An exposed strand poses an awkward chemical problem for a binder. Its backbone offers hydrogen bonds, but water already satisfies them, and the side chains around it can mix greasy surface with charge. The site considered here, on puromycin-sensitive aminopeptidase from Anisakis simplex, presented such a mixture to a nanobody.

Target sequence, possibly a single domain of the enzyme: MKDVKTLMSSWTKQMGFPLVSVQQTVDGNKRVLKLTQKRFIADGTADENNSVWQVPITASTSADPSVIKHRMLMKEREQEFVIEGVKPDEWLKVMM

Starting nanobody: QVQLQESGGGLVQSGGSLRLSCAASRNIRILHEMGWYRQAPGNQRELVASIDNNGNTKYVDSVKGRFTISRDIAENTVYLQMNSLNPEDTAVYYCKGLERGISYSILYWGKGTQVTVSS

A model of the two together, with the target as the first chain:
Amino acid sequence: MKDVKTLMSSWTKQMGFPLVSVQQTVDGNKRVLKLTQKRFIADGTADENNSVWQVPITASTSADPSVIKHRMLMKEREQEFVIEGVKPDEWLKVMM
Amino acid sequence: QVQLQESGGGLVQSGGSLRLSCAASRNIRILHEMGWYRQAPGNQRELVASIDNNGNTKYVDSVKGRFTISRDIAENTVYLQMNSLNPEDTAVYYCKGLERGISYSILYWGKGTQVTVSS
Repeated sequence: MKDVKTLMSSWTKQMGFPLVSVQQTVDGNKRVLKLTQKRFIADGTADENNSVWQVPITASTSADPSVIKHRMLMKEREQEFVIEGVKPDEWLKVMM
Repeated sequence: QVQLQESGGGLVQSGGSLRLSCAASRNIRILHEMGWYRQAPGNQRELVASIDNNGNTKYVDSVKGRFTISRDIAENTVYLQMNSLNPEDTAVYYCKGLERGISYSILYWGKGTQVTVSS
């Protein structure tokens, strides 16, 4: 069972918001998603609190673009997810 | 949520041996597969050896007979025994763990440990 309180408190109790970077690698019928997050700070100064959010990540493919096939929860500063069943010639759209 | 920490790397003469360790922060039984990868300068990271939760092992041809992967479930640790080392084995060695889920899997990587084999 998902801990809604922990998810919500990472957003309501931390100042600012995360910038999430996605690096996608094709591995046959698999996609490897490397996600990183850091606090958005317009002037580029360091995040004094080392902020980490619990970020919902969803994905759809060209096979069925209107359907969210994959729902993931990013809980770490860096995480890699492996999604199966995505052909090399299909696009994968990753959304926050 | 799994942290992996490698140790045991270093400088060794050709023909020597090293034993790498990868300690996991959680019970390694939740990891369907663990393994060792290596990356030499200018190359892509490549598989060296892997072990799954049934104990099945795989090795790249260049290390067969010289390297042995094993695990200690009680210590949450995976080992790579490296014998008969040669300069081609010089690389940063990374520990990998795979946590299988229902609709996706999570990959975990250690930060790496340098192995340098001098002639």

Residues are numbered sequentially along each chain, without an antibody numbering scheme. All structures and effects on binding were computed, and none was measured.

At the start, the binder's CDR3 lay along a target strand, with the backbones of Ser105 and Leu107 hydrogen-bonded to those of target Val82 and Glu80. Binder Tyr104 and Ile106 rested on target Phe81. From the framework, Gln1 touched target Glu76 and Trp109 hydrogen-bonded to target Glu80. Each variant was made from the running best, initially this design, and every edit was in the binder.

## Variant 1: S103W/S105T/L107S

Ser103 grazed target His70, Ser105 paired with the backbone of target Val82, and Leu107 paired with target Glu80 while covering Val82. The variant was a poorer predicted binder and was dropped. It had no reliable placement on the target, so lost nonpolar cover and added bulk were only possible explanations.

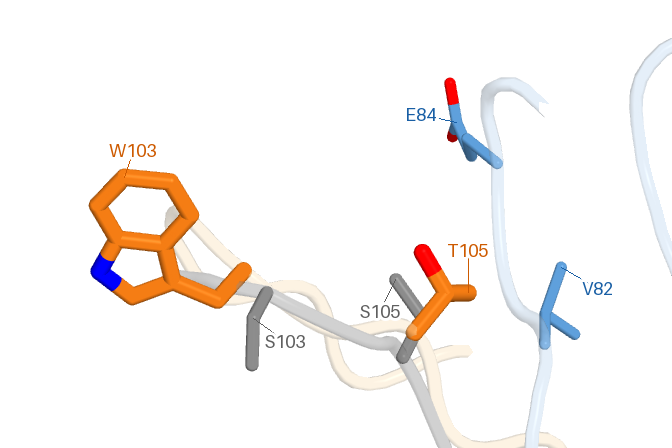
S103W and S105T near target Val82 and Glu84, with the variant overlaid on the earlier pose (old side chains gray, new ones orange, target residues blue). Throughout, dashed lines are the polar contacts of just the one model drawn; a bond that most other predictions lack is treated as absent in the text.

## Variant 2: L107R

This edit changed only Leu107, the residue beside target Glu80 and Val82. The modelled interaction got stronger, and the variant became the running best.

Arg107 kept the backbone bond, lay against target Val32, Glu80 and Val82, and formed a salt bridge with Glu80. Binder Ser103 also gained a hydrogen bond to target His70. Arginine probably suited this spot because its long aliphatic stem could cover the valines while its charged tip met the carboxylate.

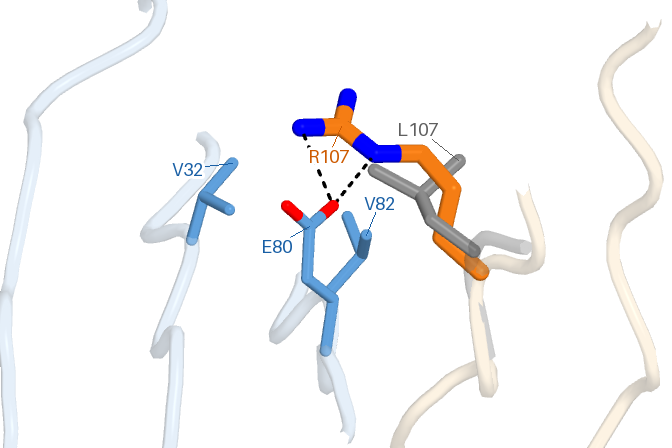
L107R with target Val32, Glu80 and Val82.

## Variant 3: L98I/Y104E/S105A

In CDR3, Leu98 brushed target Val82, Tyr104 lay across target Met72, Phe81 and Ile83, and Ser105 supplied backbone pairing. Together the edits were predicted to impair binding severely and were discarded. No dependable complex emerged. Putting a carboxylate on a hydrophobic patch was a plausible cause, since it would shed water without finding a partner, but that edit was not tested alone.

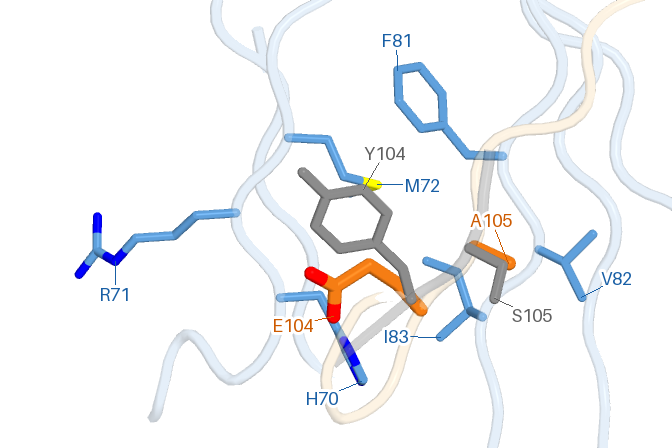
Y104E and S105A with target His70, Met72, Phe81, Val82 and Ile83.

## Variant 4: S103T/S105N/I106F

Ser103 now hydrogen-bonded to target His70 and the backbone of target Lys69. Ser105 paired with target Val82, and Ile106 leaned on target Phe81. This variant was predicted to bind much worse, and the running best stood. Its position on the target was uncertain. All the replacements were larger, so crowding was conceivable.

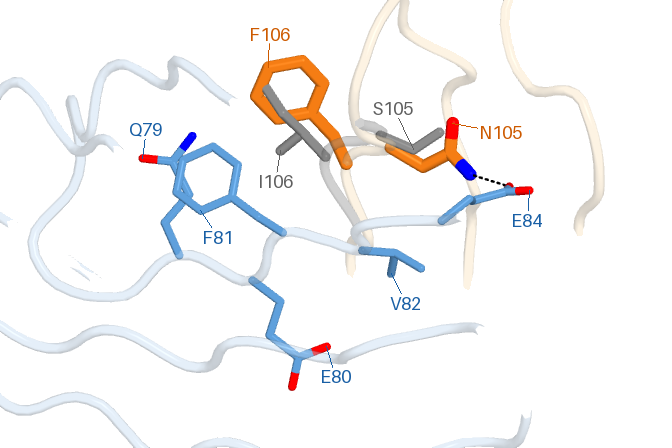
I106F and S105N with target Gln79, Glu80, Phe81, Val82 and Glu84.

## Variant 5: Y104F

The edit removed the hydroxyl from Tyr104, which covered target Met72, Phe81 and Ile83. Predicted binding was essentially unchanged, so tyrosine stayed for now. Phe104 still met Met72 and Phe81, though no longer Ile83. The ring appeared to do the useful work, with little help from the hydroxyl.

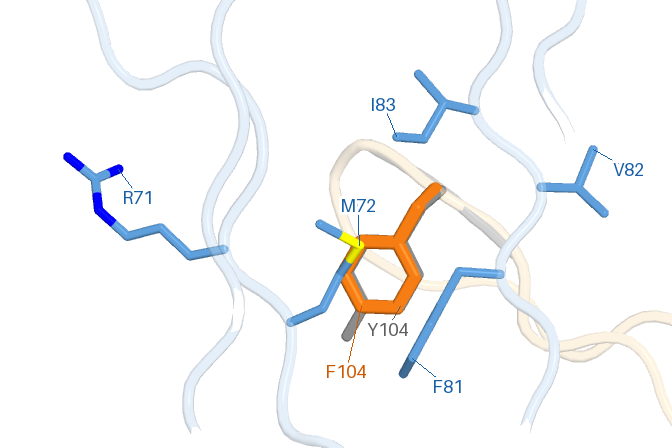
Y104F with target Arg71, Met72, Phe81, Val82 and Ile83.

## Variant 6: S103V/S105Y/I106M/R107H

These edits replaced the binder's links to target Lys69 and His70 (Ser103), Val82 (Ser105), Phe81 (Ile106), and Val32, Glu80 and Val82 (Arg107). The modelled interface deteriorated sharply, and none was kept. Without a credible bound structure, the cause remained open. Valine lacks serine's hydroxyl, and histidine is shorter than arginine and usually neutral, so several polar interactions may have gone together.

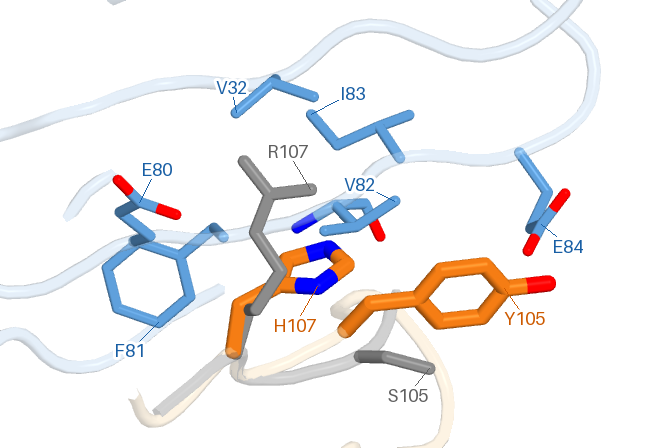
R107H and S105Y, overlaid on the earlier pose, with target Val32, Glu80, Phe81, Val82 and Glu84.

## Variant 7: G101Y/Y104F

Gly101 in CDR3 had no lasting contact with the target, while Tyr104 sat on target Met72, Phe81 and Ile83. The pair was predicted to improve binding and was carried forward.

Tyr101 made no persistent contact either, and Phe104 covered Met72 and Phe81. Binder Ser103 lost a hydrogen bond to target His70, and Arg107 slipped off target Val82, so the contacts did not explain the gain. Because Y104F alone had been neutral, G101Y was implicated, by itself or in combination. Replacing a flexible glycine may have restrained the loop.

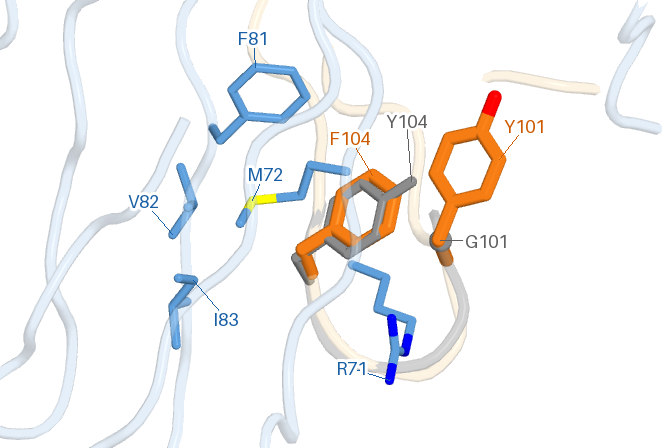
Y104F and G101Y with target Arg71, Met72, Phe81, Val82 and Ile83.

## Variant 8: L98P/F104Y

Leu98 made only glancing contact with target Val82, and Phe104 rested on target Met72 and Phe81. The result was a far poorer predicted binder and was set aside. No trustworthy binding geometry was found. Tyrosine had served at 104 before, so suspicion fell on proline, which restricts the backbone, lacks an amide hydrogen and could have distorted CDR3.

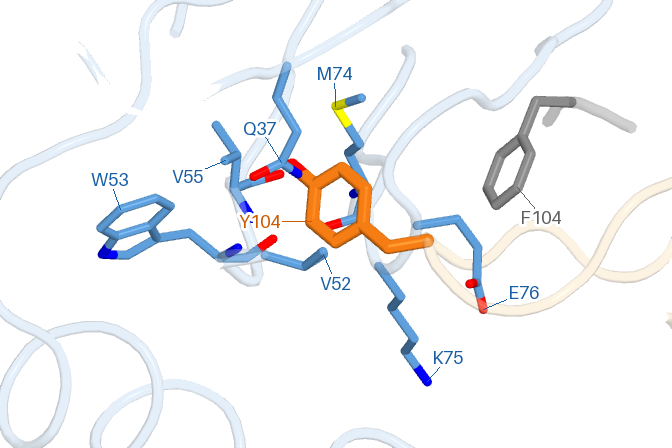
F104Y, overlaid on the earlier pose, with target residues including Gln37, Trp53, Met74 and Glu76.

## Variant 9: I106N/R107I

Ile106 lay against target Phe81, while Arg107 touched target Val32 and held Glu80 through both backbone and charge. The modelled interaction got much weaker, and the edits were rejected. The complex could not be placed with confidence. Asparagine would offer a polar amide to an aromatic surface, and isoleucine cannot form a salt bridge, so either edit could have contributed.

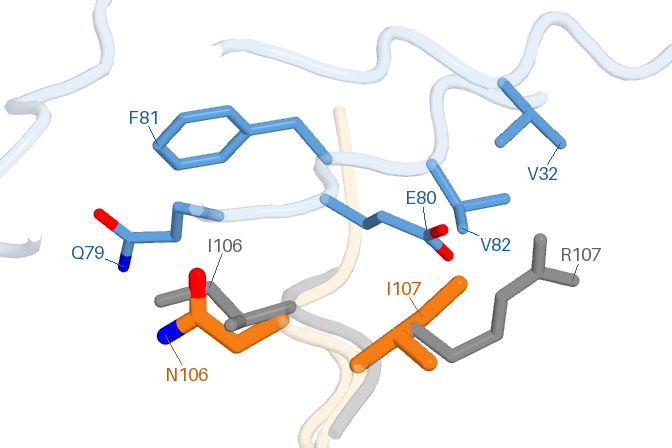
R107I and I106N, overlaid on the earlier pose, with target Val32, Gln79, Glu80, Phe81 and Val82.

## Variant 10: N53K/K58D/I102D

Asn53 and Lys58 in CDR2 and Ile102 in CDR3 all lacked stable contact with the target. This variant was a better predicted binder and took over as the running best.

The new residues also stayed clear of the target, although Arg107 regained its contact with target Val82. An indirect effect of loop shape or overall charge was possible, but no single edit could be credited.

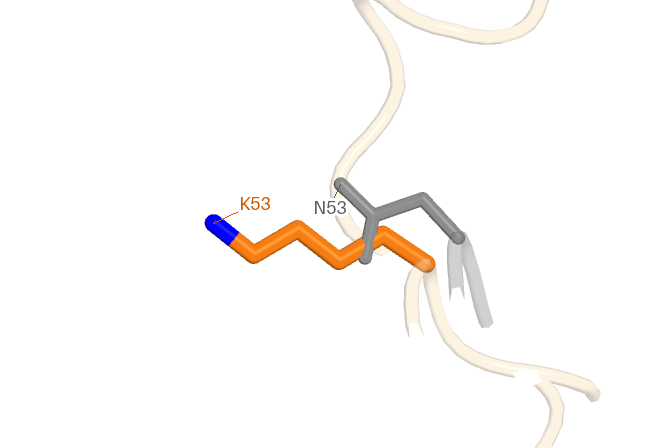
N53K, with no target residue close enough to be drawn.

## Variant 11: S103D/R107L

Ser103 engaged target Lys69 and His70, and Arg107 spanned target Val32, Glu80 and Val82. These edits were predicted to impair binding greatly and went no further.

Asp103 stayed against His70 but lost the hydrogen bond to the Lys69 backbone. Leu107 kept its backbone pairing and touched Glu80 and Val82, without the salt bridge or the Val32 contact. The strand pairing thus survived, and the side-chain losses probably accounted for the decline.

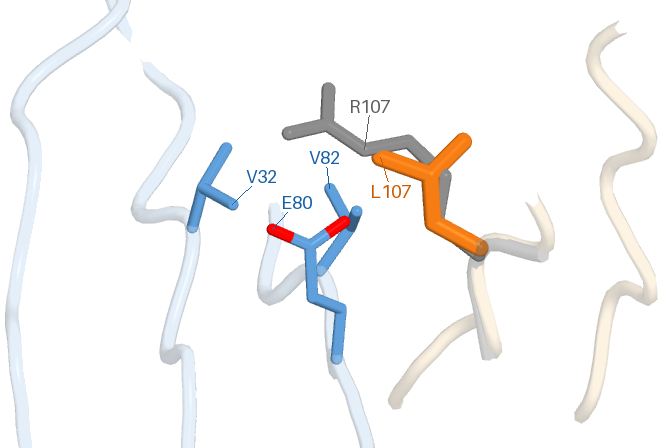
R107L with target Val32, Glu80 and Val82.

## Variant 12: L31P/H32D/E99L/R100K

Binder Leu31 and His32 in CDR1 and Glu99 in CDR3 had no regular partners on the target, whereas Arg100 formed a salt bridge with target Glu84. The modelled interface improved, and all these edits entered the running best.

None of the new residues held a steady contact, so the Glu84 bridge was gone. Binder Tyr108 now lay against target Glu76 and hydrogen-bonded to it, while Gln1 lost its contact with Glu76 and Trp109 its bond to target Glu80. A subtle reseating of CDR3 may have helped, though the responsible edit was unknown.

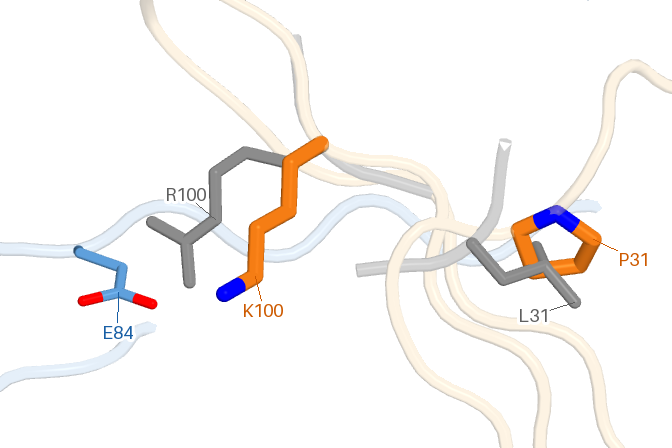
R100K and L31P, with target Glu84.

## Variant 13: S103A/F104V/S105T/Y108W

The original residues met target Lys69 and His70 (Ser103), Met72 and Phe81 (Phe104), Val82 (Ser105) and Glu76 (Tyr108). The variant was predicted to bind far worse and was not retained.

Ala103 traded its former partners for a backbone bond with target Glu84. Val104 touched His70, Met72 and Phe81, and Thr105 kept the pairing. Trp108 hydrogen-bonded to Glu76 but no longer lay against it, and Arg107 left target Val32. Losing the serine hydroxyl and the aromatic ring at 104 may have loosened the fit.

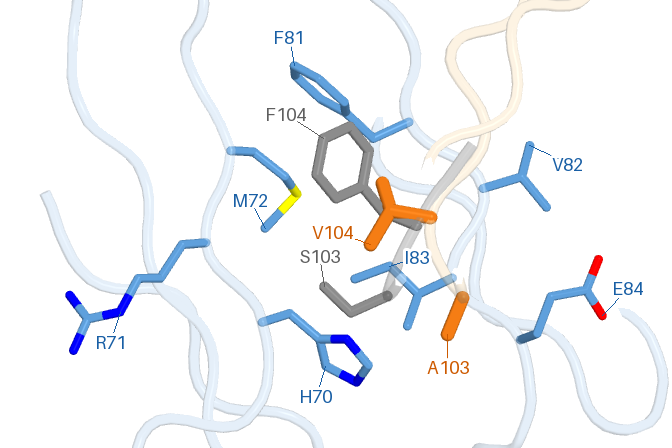
F104V and S103A with target His70, Met72, Phe81, Val82 and Glu84.

## Variant 14: R107I

Here only Arg107 changed, the partner of target Val32, Glu80 and Val82. The modelled interaction got weaker, so arginine stayed.

Ile107 preserved the backbone bond and touched Glu80 and Val82, but lost Val32 and the salt bridge. Binder Tyr108 lost its hydrogen bond to target Glu76, and new ones from Gln3 to Glu76 and Trp109 to Glu80 did not compensate. As with leucine, a purely hydrophobic side chain seemed to do only part of arginine's job.

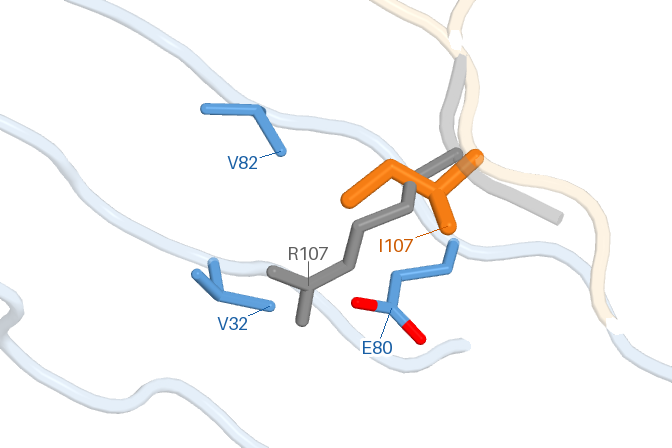
R107I with target Val32, Glu80 and Val82.

## Variant 15: S103T/S105T/R107E/Y108K

Ser103 bonded to target Lys69 and His70, Ser105 to Val82, Arg107 to Glu80 and Tyr108 to Glu76. A much poorer predicted binder resulted, leaving the running best in place. No convincing bound arrangement was obtained. Glu107 would face target Glu80, turning attraction into repulsion, although the other edits may have shared the blame.

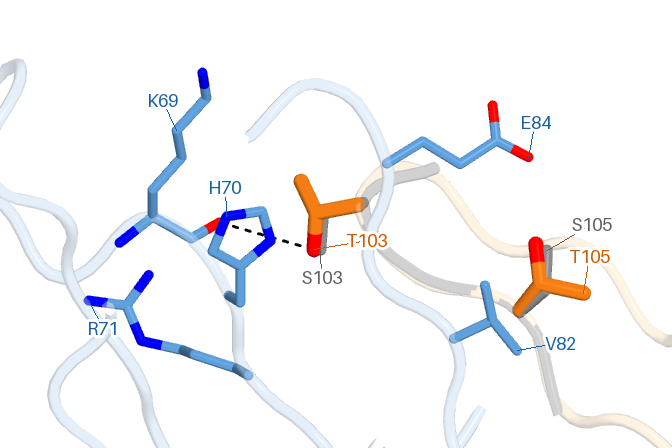
S103T and S105T with target Lys69, His70, Arg71, Val82 and Glu84.

## Variant 16: S105D/Y108W

Ser105 paired with the backbone of target Val82, and Tyr108 both touched and hydrogen-bonded to target Glu76. The modelled interface deteriorated markedly, and the pair was discarded.

Both replacements kept those contacts, but Asp105 sat close to target Glu84. Binder Arg107 lost its close fit against target Val32 and Glu80, while Ile106 gained contact with target Gln79. Repulsion between the carboxylates was a likely contributor, though a cost from the bulkier Trp108 could not be excluded.

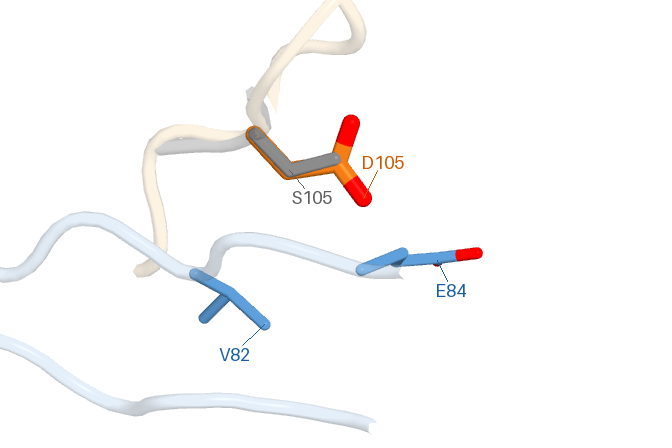
S105D with target Val82 and Glu84.

## What the target wants

Variant 12 was the best overall, a far better predicted binder than the start, with a confidently modelled interface. It carried L31P/H32D/N53K/K58D/E99L/R100K/G101Y/I102D/Y104F/L107R.

Final nanobody: QVQLQESGGGLVQSGGSLRLSCAASRNIRIPDEMGWYRQAPGNQRELVASIDKNGNTDYVDSVKGRFTISRDIAENTVYLQMNSLNPEDTAVYYCKGLLKYDSFSIRYWGKGTQVTVSS

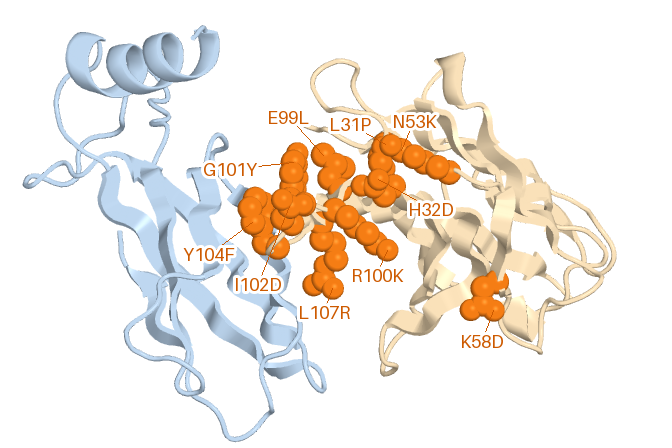
The whole final complex, with the target pale blue, the binder pale orange and side chains that differ from the start as orange spheres.

The predictions favored an interface carried by binder residues 103 to 108, with the backbones of 105 and 107 paired to target Val82 and Glu80. The clearest side-chain preference was arginine at 107, which offered charge to target Glu80 and a long stem to Val32 and Val82. At 104, either phenylalanine or tyrosine suited target Met72 and Phe81.

The models also favored a small hydroxyl-bearing serine at 103 for target Lys69 and His70, serine at 105, hydrophobic isoleucine at 106 against target Phe81, and tyrosine at 108 for target Glu76. These preferences were less certain, because those positions were only ever changed alongside others.

The predictions argued against giving up the positive charge at 107 and, more tentatively, against acids at 103, 104, 105 or 107, a polar residue at 106, and proline at 98. Further predicted gains came with edits outside the contact surface, so these positions merited exploring while the central stretch of CDR3 was preserved.